# Editing a minibinder against a bacterial HNH domain-containing protein

The target is a bacterial HNH domain-containing protein.

Target sequence: MPTTAAQHCMLCQRQVELTFHHLIPRKMHRRAFFKKHYDKAQLQAGIMLCRLCHKTIHRFYDEMTLAKEYNSLALLLTSEKVQQHIEWAKKQR

Starting binder sequence: NEERRREVERILEELVRVLRENGVLTEIDRIIIEEARGSPLDDMLIIMAKFLRLLIRRYEARGRPGAVRELRSLLRRLMRSPAYREFRRRQ

Computed backbone of the complex, before any changes:
Amino acid sequence: MPTTAAQHCMLCQRQVELTFHHLIPRKMHRRAFFKKHYDKAQLQAGIMLCRLCHKTIHRFYDEMTLAKEYNSLALLLTSEKVQQHIEWAKKQR
Amino acid sequence: NEERRREVERILEELVRVLRENGVLTEIDRIIIEEARGSPLDDMLIIMAKFLRLLIRRYEARGRPGAVRELRSLLRRLMRSPAYREFRRRQ
């Protein structure tokens, strides 16, 4: 679970209202691959994102891609699209 | 195993050195590096390979061919390492 001390978006760093993003999106949890390779704690893991960043990564990548290729904060940050978005988002209110 | 992990960690240390020599280590770069260090070996390999490719594109765009050469050398060293080859076989 995210802590109350983490009051900023883990992608853009803005201190705005946050939502929880499952690193492995919930729709994937029932799939055989994810049941086989991840325990319950790993499936429930997530990061706190502002609504803008949360919507944006789902626009960039479908849920299977997020679950398989971008299932950690570091992996999301290695995406060129995500980094370009972050630079733009930091300037928003 | 520890030997394979130490080899990969040495590559990561060289990567950090290249970044510091070519500018200030950004907060985003720092987060990626620290998460790689704290990850199981397979995850560390995946993060490092993706990060190296991102960095190569970054410095190509900035016109920094020295940094690009060093980062490409590190990526080759990573991909040729026993740890990475074993990881690839398990794919």
């Amino acid at each position: 679970m995210p802590t109350t001390a983490a009051q900023h978006c883990m992608l853009c760093q803005r201190q705005v209202e946050l939502t929880f993003h499952h690193l492995i999106p919930r729709k994937m949890h029932r799939r055989a691959f994810f049941k086989k390779h991840y325990d319950k704690a790993q499936l429930q893991a997530g990061i706190m994102l502002c609504r803008l960043c949360h919507k944006t990564i789902h626009r960039f990548y479908d849920e299977m891609t997020l679950a398989k290729e971008y299932n950690s904060l570091a992996l999301l940050l290695t995406s060129e699209k995500v980094q370009q978005h972050i630079e733009w988002a930091k300037k928003q209110r | 195993n520890e030997e394979r992990r130490r080899e990969v960690e040495r590559i990561l240390e060289e990567l950090v050195r290249v970044l510091r020599e070519n500018g200030v280590l950004t907060e985003i770069d720092r987060i990626i590096i620290e998460e790689a260090r704290g990850s199981p070996l397979d995850d560390m390999l995946i993060i490092m390979a993706k990060f190296l490719r991102l960095l190569i594109r970054r410095y190509e765009a900035r016109g920094r061919p020295g940094a690009v050469r060093e980062l490409r050398s590190l990526l080759r060293r990573l991909m040729r390492s026993p740890a990475y080859r074993e990881f690839r076989r398990r794919q």

All structures and outcomes here come from computation rather than experiment.

## 1. Binder positions 35 and 51

Changing Glu35 to Asp and Phe51 to Ala is predicted to be very detrimental compared with the starting design, our first reference. In helix 2, Asp35 keeps glutamate's packing and backbone hydrogen bond with target Ala74. In helix 3, residue 51 only grazes target Thr78 either way. These contacts do not explain the loss, and the reference stays.

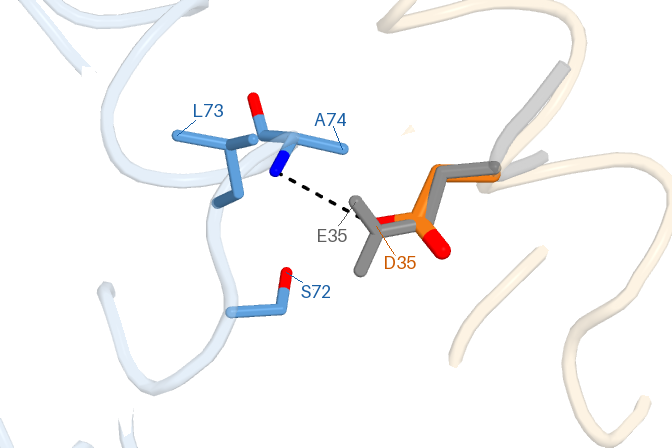
Glu35 to Asp near target Ser72, Leu73 and Ala74, with the old side chain gray, the new one orange and target residues blue. Here and below, any dashes link polar atoms that lie close in one sampled model; the description keeps to bonds found in a majority of the models.

## 2. Binder positions 35 and 54

Glu35 to Tyr with Leu54 to Lys renders the binder much less potent in the prediction. Tyr35 still lies against target Ala74 but loses the hydrogen bond. Lys54, in helix 3, keeps target Thr78 and trades packing on Glu80 for a hydrogen bond to Gln83. Either edit could be responsible, and neither is kept.

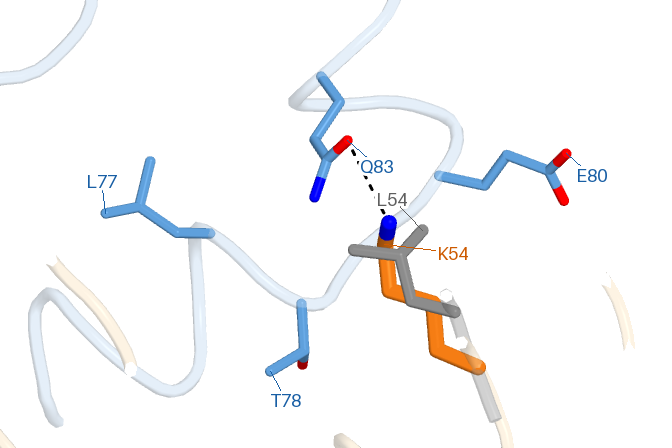
Leu54 to Lys near target Leu77, Thr78, Glu80 and Gln83.

## 3. Binder positions 32 and 54

If Ile32 to Asp and Leu54 to Ile are introduced, binding is expected to weaken greatly. The mutant cannot be placed reliably on the target. Ile32, in helix 2, normally rests on target Leu77 and Thr78, where burying a carboxylate would probably be costly, although the second edit may contribute. Both are discarded.

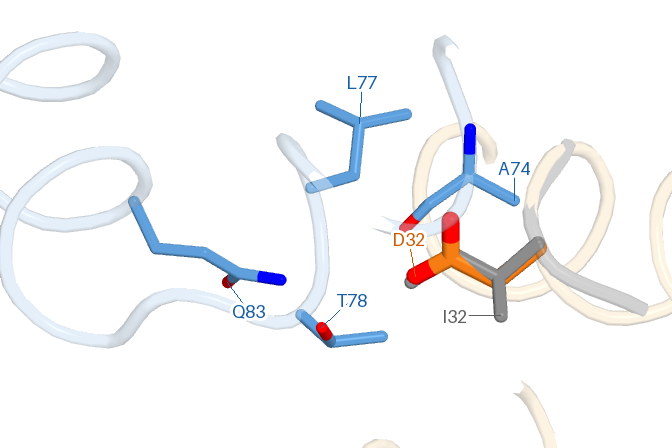
Ile32 to Asp, overlaid on the reference pose, near target Ala74, Leu77, Thr78 and Gln83.

## 4. Binder position 50

With Lys50 changed to Ile, predicted binding is sharply diminished. Lysine reaches from helix 3 across target Leu75 and Thr78, whereas the shorter, branched isoleucine meets only Thr78. Binder Ile32 also loses target Thr78, and binder Glu35 its hydrogen bond, suggesting that the disturbance spreads. Lys50 stays.

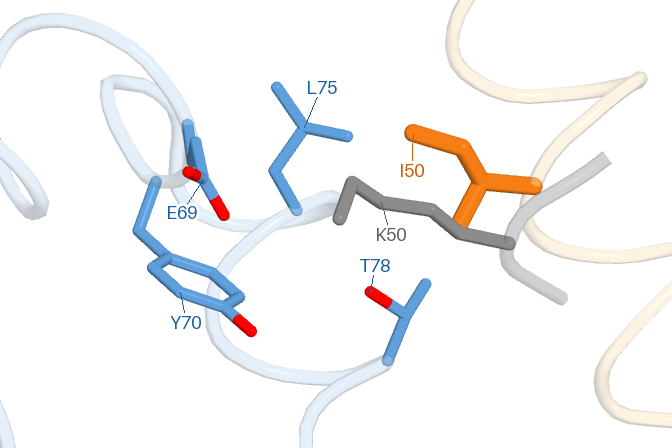
Lys50 to Ile near target Glu69, Tyr70, Leu75 and Thr78.

## 5. Binder positions 1 and 60

For Asn1 to Ser with Glu60 to Ala, the computed call is that binding is flat. Neither the terminal loop position nor the helix 3 position makes lasting contact with the target, before or after. The reference is unchanged.

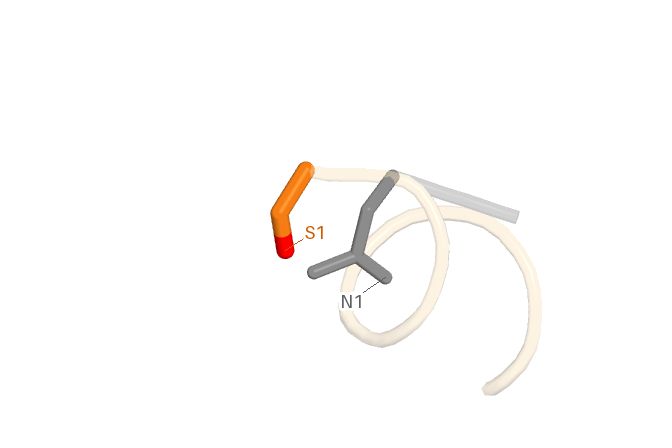
Asn1 to Ser, with no target residue close enough to draw.

## 6. Binder position 50

The predicted effect of Lys50 to Phe is strongly negative. Lysine's contacts with target Leu75 and Thr78 give way to an uncertain binding pose. A rigid, uncharged ring seems a poor substitute for a flexible chain ending in an amine, and the edit is dropped.

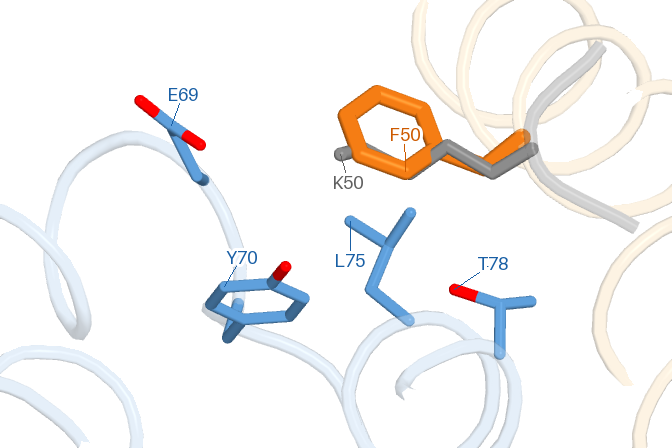
Lys50 to Phe near target Glu69, Tyr70, Leu75 and Thr78.

## 7. Binder position 50

The Lys50 to Tyr mutant is computed to be detrimental. Tyrosine retains target Leu75 and Thr78, adds packing on Tyr70 and hydrogen-bonds to Glu69, while binder Ile46 gains target Leu75. Its polar tip may explain why it suffers less than phenylalanine, but the extra contacts do not make up for losing lysine, which stays.

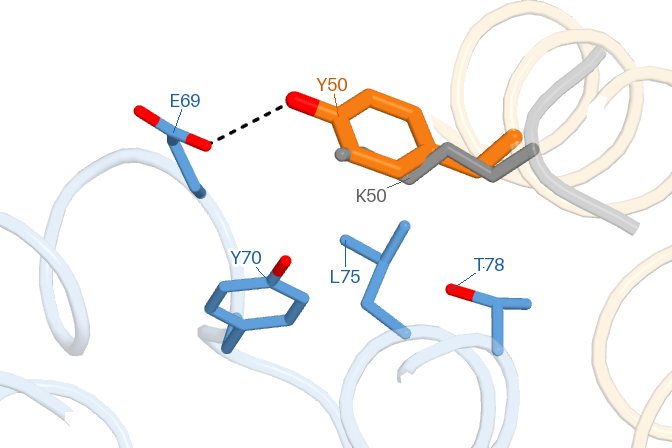
Lys50 to Tyr near target Glu69, Tyr70, Leu75 and Thr78.

## 8. Binder position 47

Ile47 to Leu leaves the modelled binder about as potent as the reference. Both isomers sit in helix 3 against target Ala74 and Leu75. Binder Glu35 loses its backbone hydrogen bond to the target at no evident cost. With nothing gained, Ile47 remains.

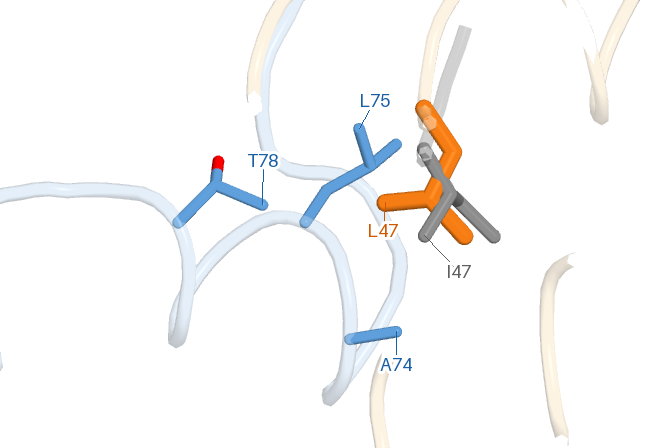
Ile47 to Leu near target Ala74, Leu75 and Thr78.

## 9. Binder position 47

If Ile47 is changed to Tyr, binding is predicted to weaken markedly. Tyrosine holds target Leu75 but loses Ala74. The binder's Glu35 hydrogen bond disappears too, but that was tolerated in mutant 8, so the ring's poor fit is the likelier cause. The edit is rejected.

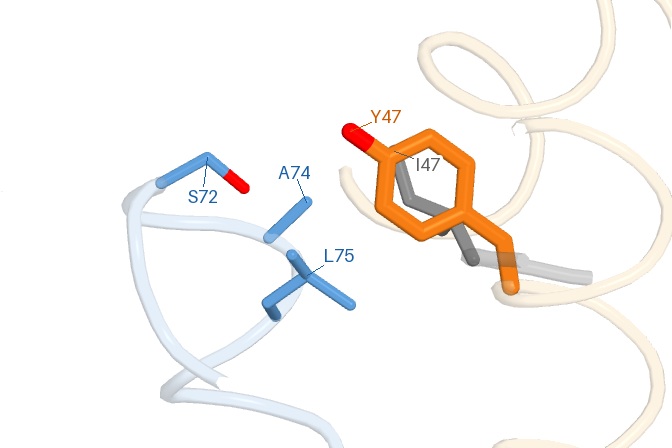
Ile47 to Tyr near target Ser72, Ala74 and Leu75.

## 10. Binder position 58

In the Arg58 to Tyr mutant, predicted binding is preserved. Arginine, in helix 3, only brushes target Gln83, and tyrosine finds no stable partner. Binder Ile32 gains packing on target Ala74, and binder Glu35 a hydrogen bond to target Ser72, without net benefit. The reference stands.

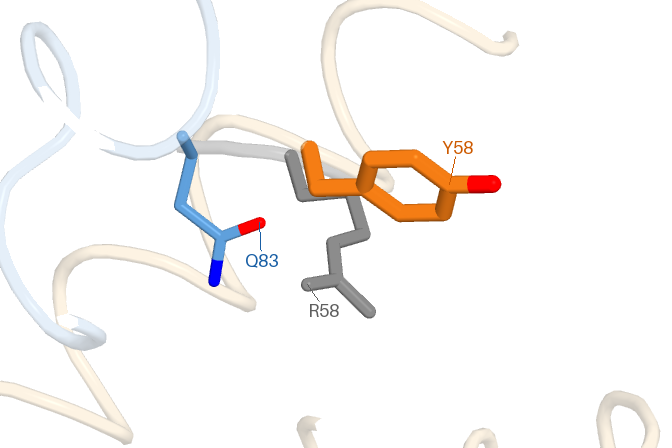
Arg58 to Tyr near target Gln83.

## 11. Binder positions 28 and 50

For Ile28 to Phe with Lys50 to Leu, modelled binding is far down. No dependable pose emerges. Ile28, in helix 2, normally nestles against target Leu77, Gln83 and Ile86, where a ring might crowd. However, the earlier losses at position 50 suggest that removing lysine could suffice. Neither edit is kept.

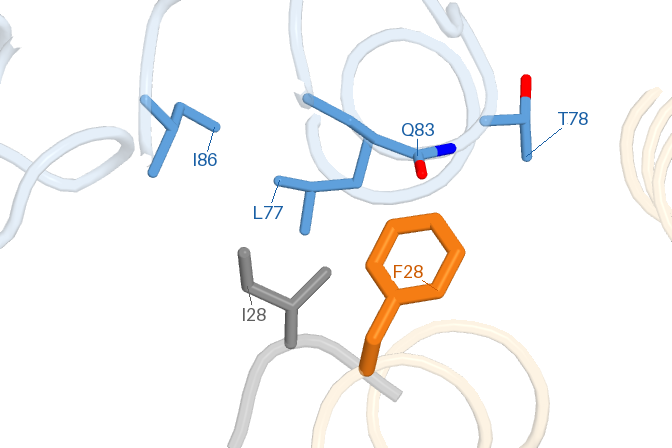
Ile28 to Phe near target Leu77, Thr78, Gln83 and Ile86.

## 12. Binder position 35

The predicted effect of Glu35 to Leu is positive. Leucine gives up the hydrogen bond but packs against target Leu73 as well as Ala74, and binder Arg58 gains a hydrogen bond to target Gln83. An aliphatic side chain plausibly covers this nonpolar patch better. This mutant becomes the reference.

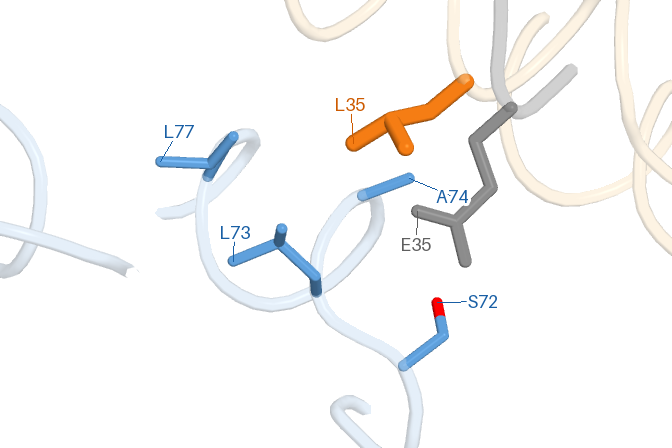
Glu35 to Leu near target Ser72, Leu73, Ala74 and Leu77.

## 13. Binder positions 28 and 54

Changing Ile28 to Ala and Leu54 to Ala proves inconsequential in the prediction. Of its target partners, Ala28 keeps only Gln83, while Ala54 loses Glu80 and scarcely reaches Thr78. Other binder residues may compensate: Asp29 hydrogen-bonds to target Gln83, Phe51 settles on target Thr78, and Lys50 shifts from target Thr78 to Glu69. Neither edit is carried forward.

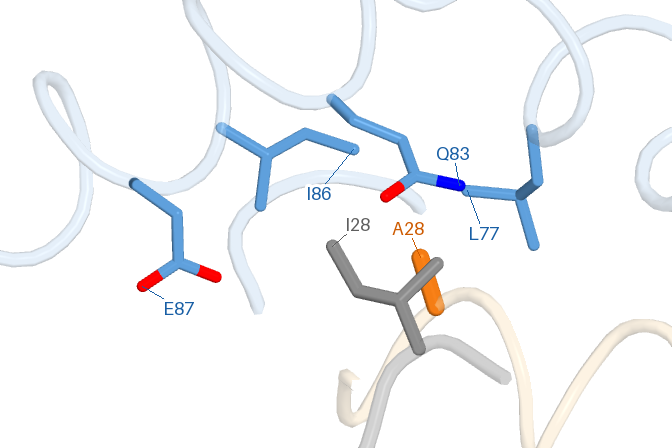
Ile28 to Ala near target Leu77, Gln83, Ile86 and Glu87.

## 14. Binder positions 31 and 54

Ile31 to Arg with Leu54 to Val renders the binder more potent in the prediction. From helix 2, Arg31 preserves isoleucine's contact with target Leu77 and extends to a target loop, lying against Gln13 and hydrogen-bonding to the backbone of Met10 and Leu11. Val54 keeps target Thr78 but loses Glu80, and binder Phe51 closes onto target Thr78. The loop contacts are an appealing explanation, but neither edit is tested alone. Both enter the new reference.

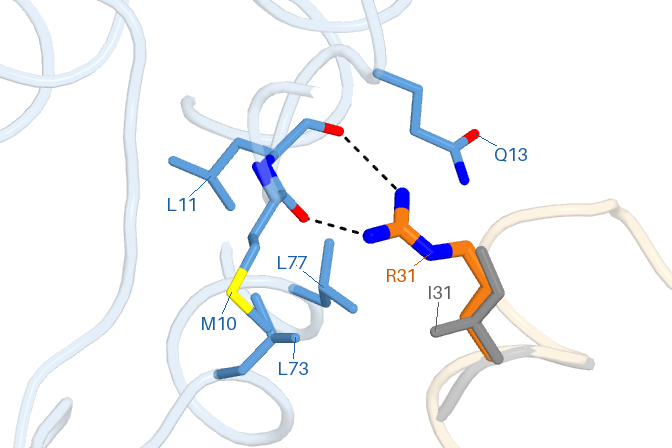
Ile31 to Arg near target Met10, Leu11, Gln13, Leu73 and Leu77.

## 15. Binder positions 35 and 58

If Leu35 to Glu and Arg58 to Lys are introduced, binding is expected to stay about the same. Glutamate now covers target Leu73 and Ala74 as leucine does, so leucine's advantage may depend on its neighbours. Lys58 loses arginine's faint contact with target Gln83, and binder Lys50 leaves target Tyr70. The reference holds.

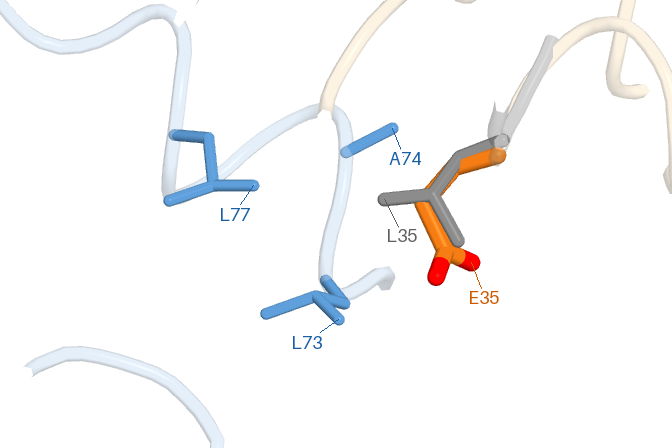
Leu35 to Glu near target Leu73, Ala74 and Leu77.

## 16. Binder position 72

With Arg72 changed to Glu, computed binding is preserved. This helix 4 position has no persistent target contact with either charge, which probably explains the indifference. The edit is not adopted.

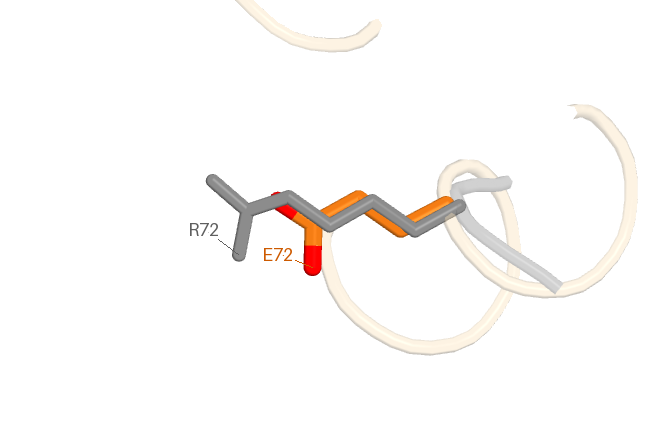
Arg72 to Glu, with no target residue close enough to draw.

## 17. Binder positions 27 and 51

For Glu27 to Arg with Phe51 to Tyr, predicted binding is flat. In helix 2, a salt bridge to target Lys90 becomes a close approach of like charges. Tyr51 stays on target Thr78, which binder Lys50 leaves. A new salt bridge from binder Arg58 to target Glu80 may offset these losses. The reference remains.

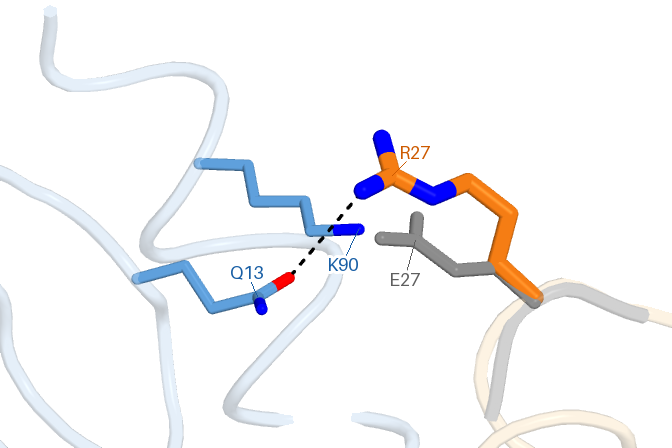
Glu27 to Arg near target Gln13 and Lys90.

## 18. Binder position 70

The modelled effect of Glu70 to Met is neutral. Neither side chain engages the target from this part of helix 4, so the added hydrophobic surface has no target partner. Glu70 stays.

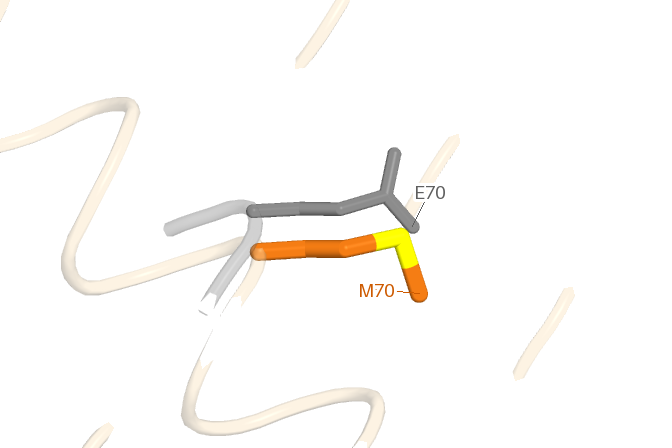
Glu70 to Met, with no target residue close enough to draw.

## 19. Binder position 58

The Arg58 to Lys mutant is computed to be inconsequential. Arginine skims target Gln83, while lysine skims both Gln83 and Glu80. Such marginal contacts apparently contribute little, and Arg58 is retained.

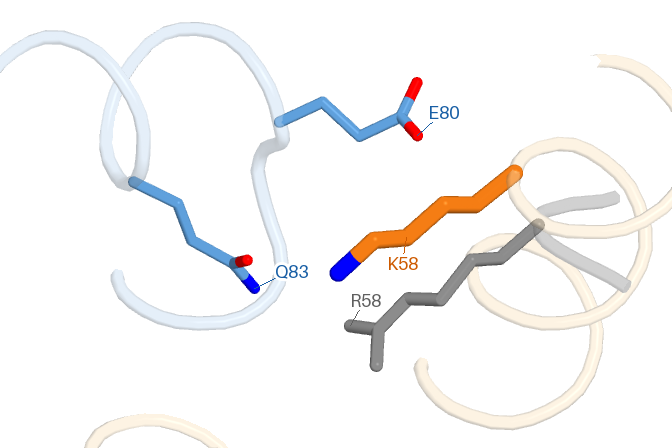
Arg58 to Lys near target Glu80 and Gln83.

## What this target wants from a binder

The best design is mutant 14, carrying Glu35 to Leu, Ile31 to Arg and Leu54 to Val. It is predicted to bind far better than the starting design, with a confidently modelled interface.

Final binder sequence: NEERRREVERILEELVRVLRENGVLTEIDRRIIELARGSPLDDMLIIMAKFLRVLIRRYEARGRPGAVRELRSLLRRLMRSPAYREFRRRQ

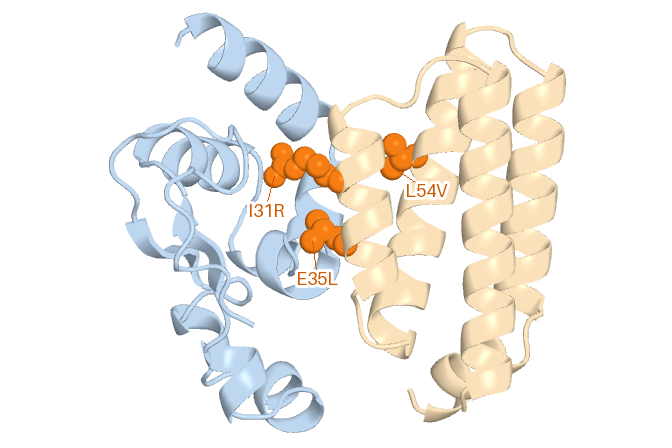
The final complex, with the target pale blue, the binder pale orange and side chains that differ from the start as orange spheres.

The predictions favor nonpolar coverage of target Leu73, Ala74, Leu75, Leu77 and Thr78 by binder helices 2 and 3. Binder Ile28, Ile32, Leu35, Ile46, Ile47, Phe51 and Val54 supply it. Position 47 suits isoleucine or leucine. Leucine helps at 35, although glutamate can serve in the later background, and 28 and 54 tolerate alanine together.

At the edges, the predictions favor long chains with charged tips. Binder Lys50 crosses target Tyr70, Leu75 and Thr78 and forms a salt bridge with Glu69, while binder Arg31 links target Leu77 to the backbone of Met10 and Leu11. Binder Glu27 and Arg57 pair with target Lys90 and Glu80 respectively, though the first bridge appears dispensable and the second is untested.

The predictions argue against replacing binder Lys50 with a hydrophobic or aromatic residue, against tyrosine at 47 and, less certainly, against aspartate at 32. The edits tried at binder positions 1, 58, 60, 70 and 72 make little predicted difference.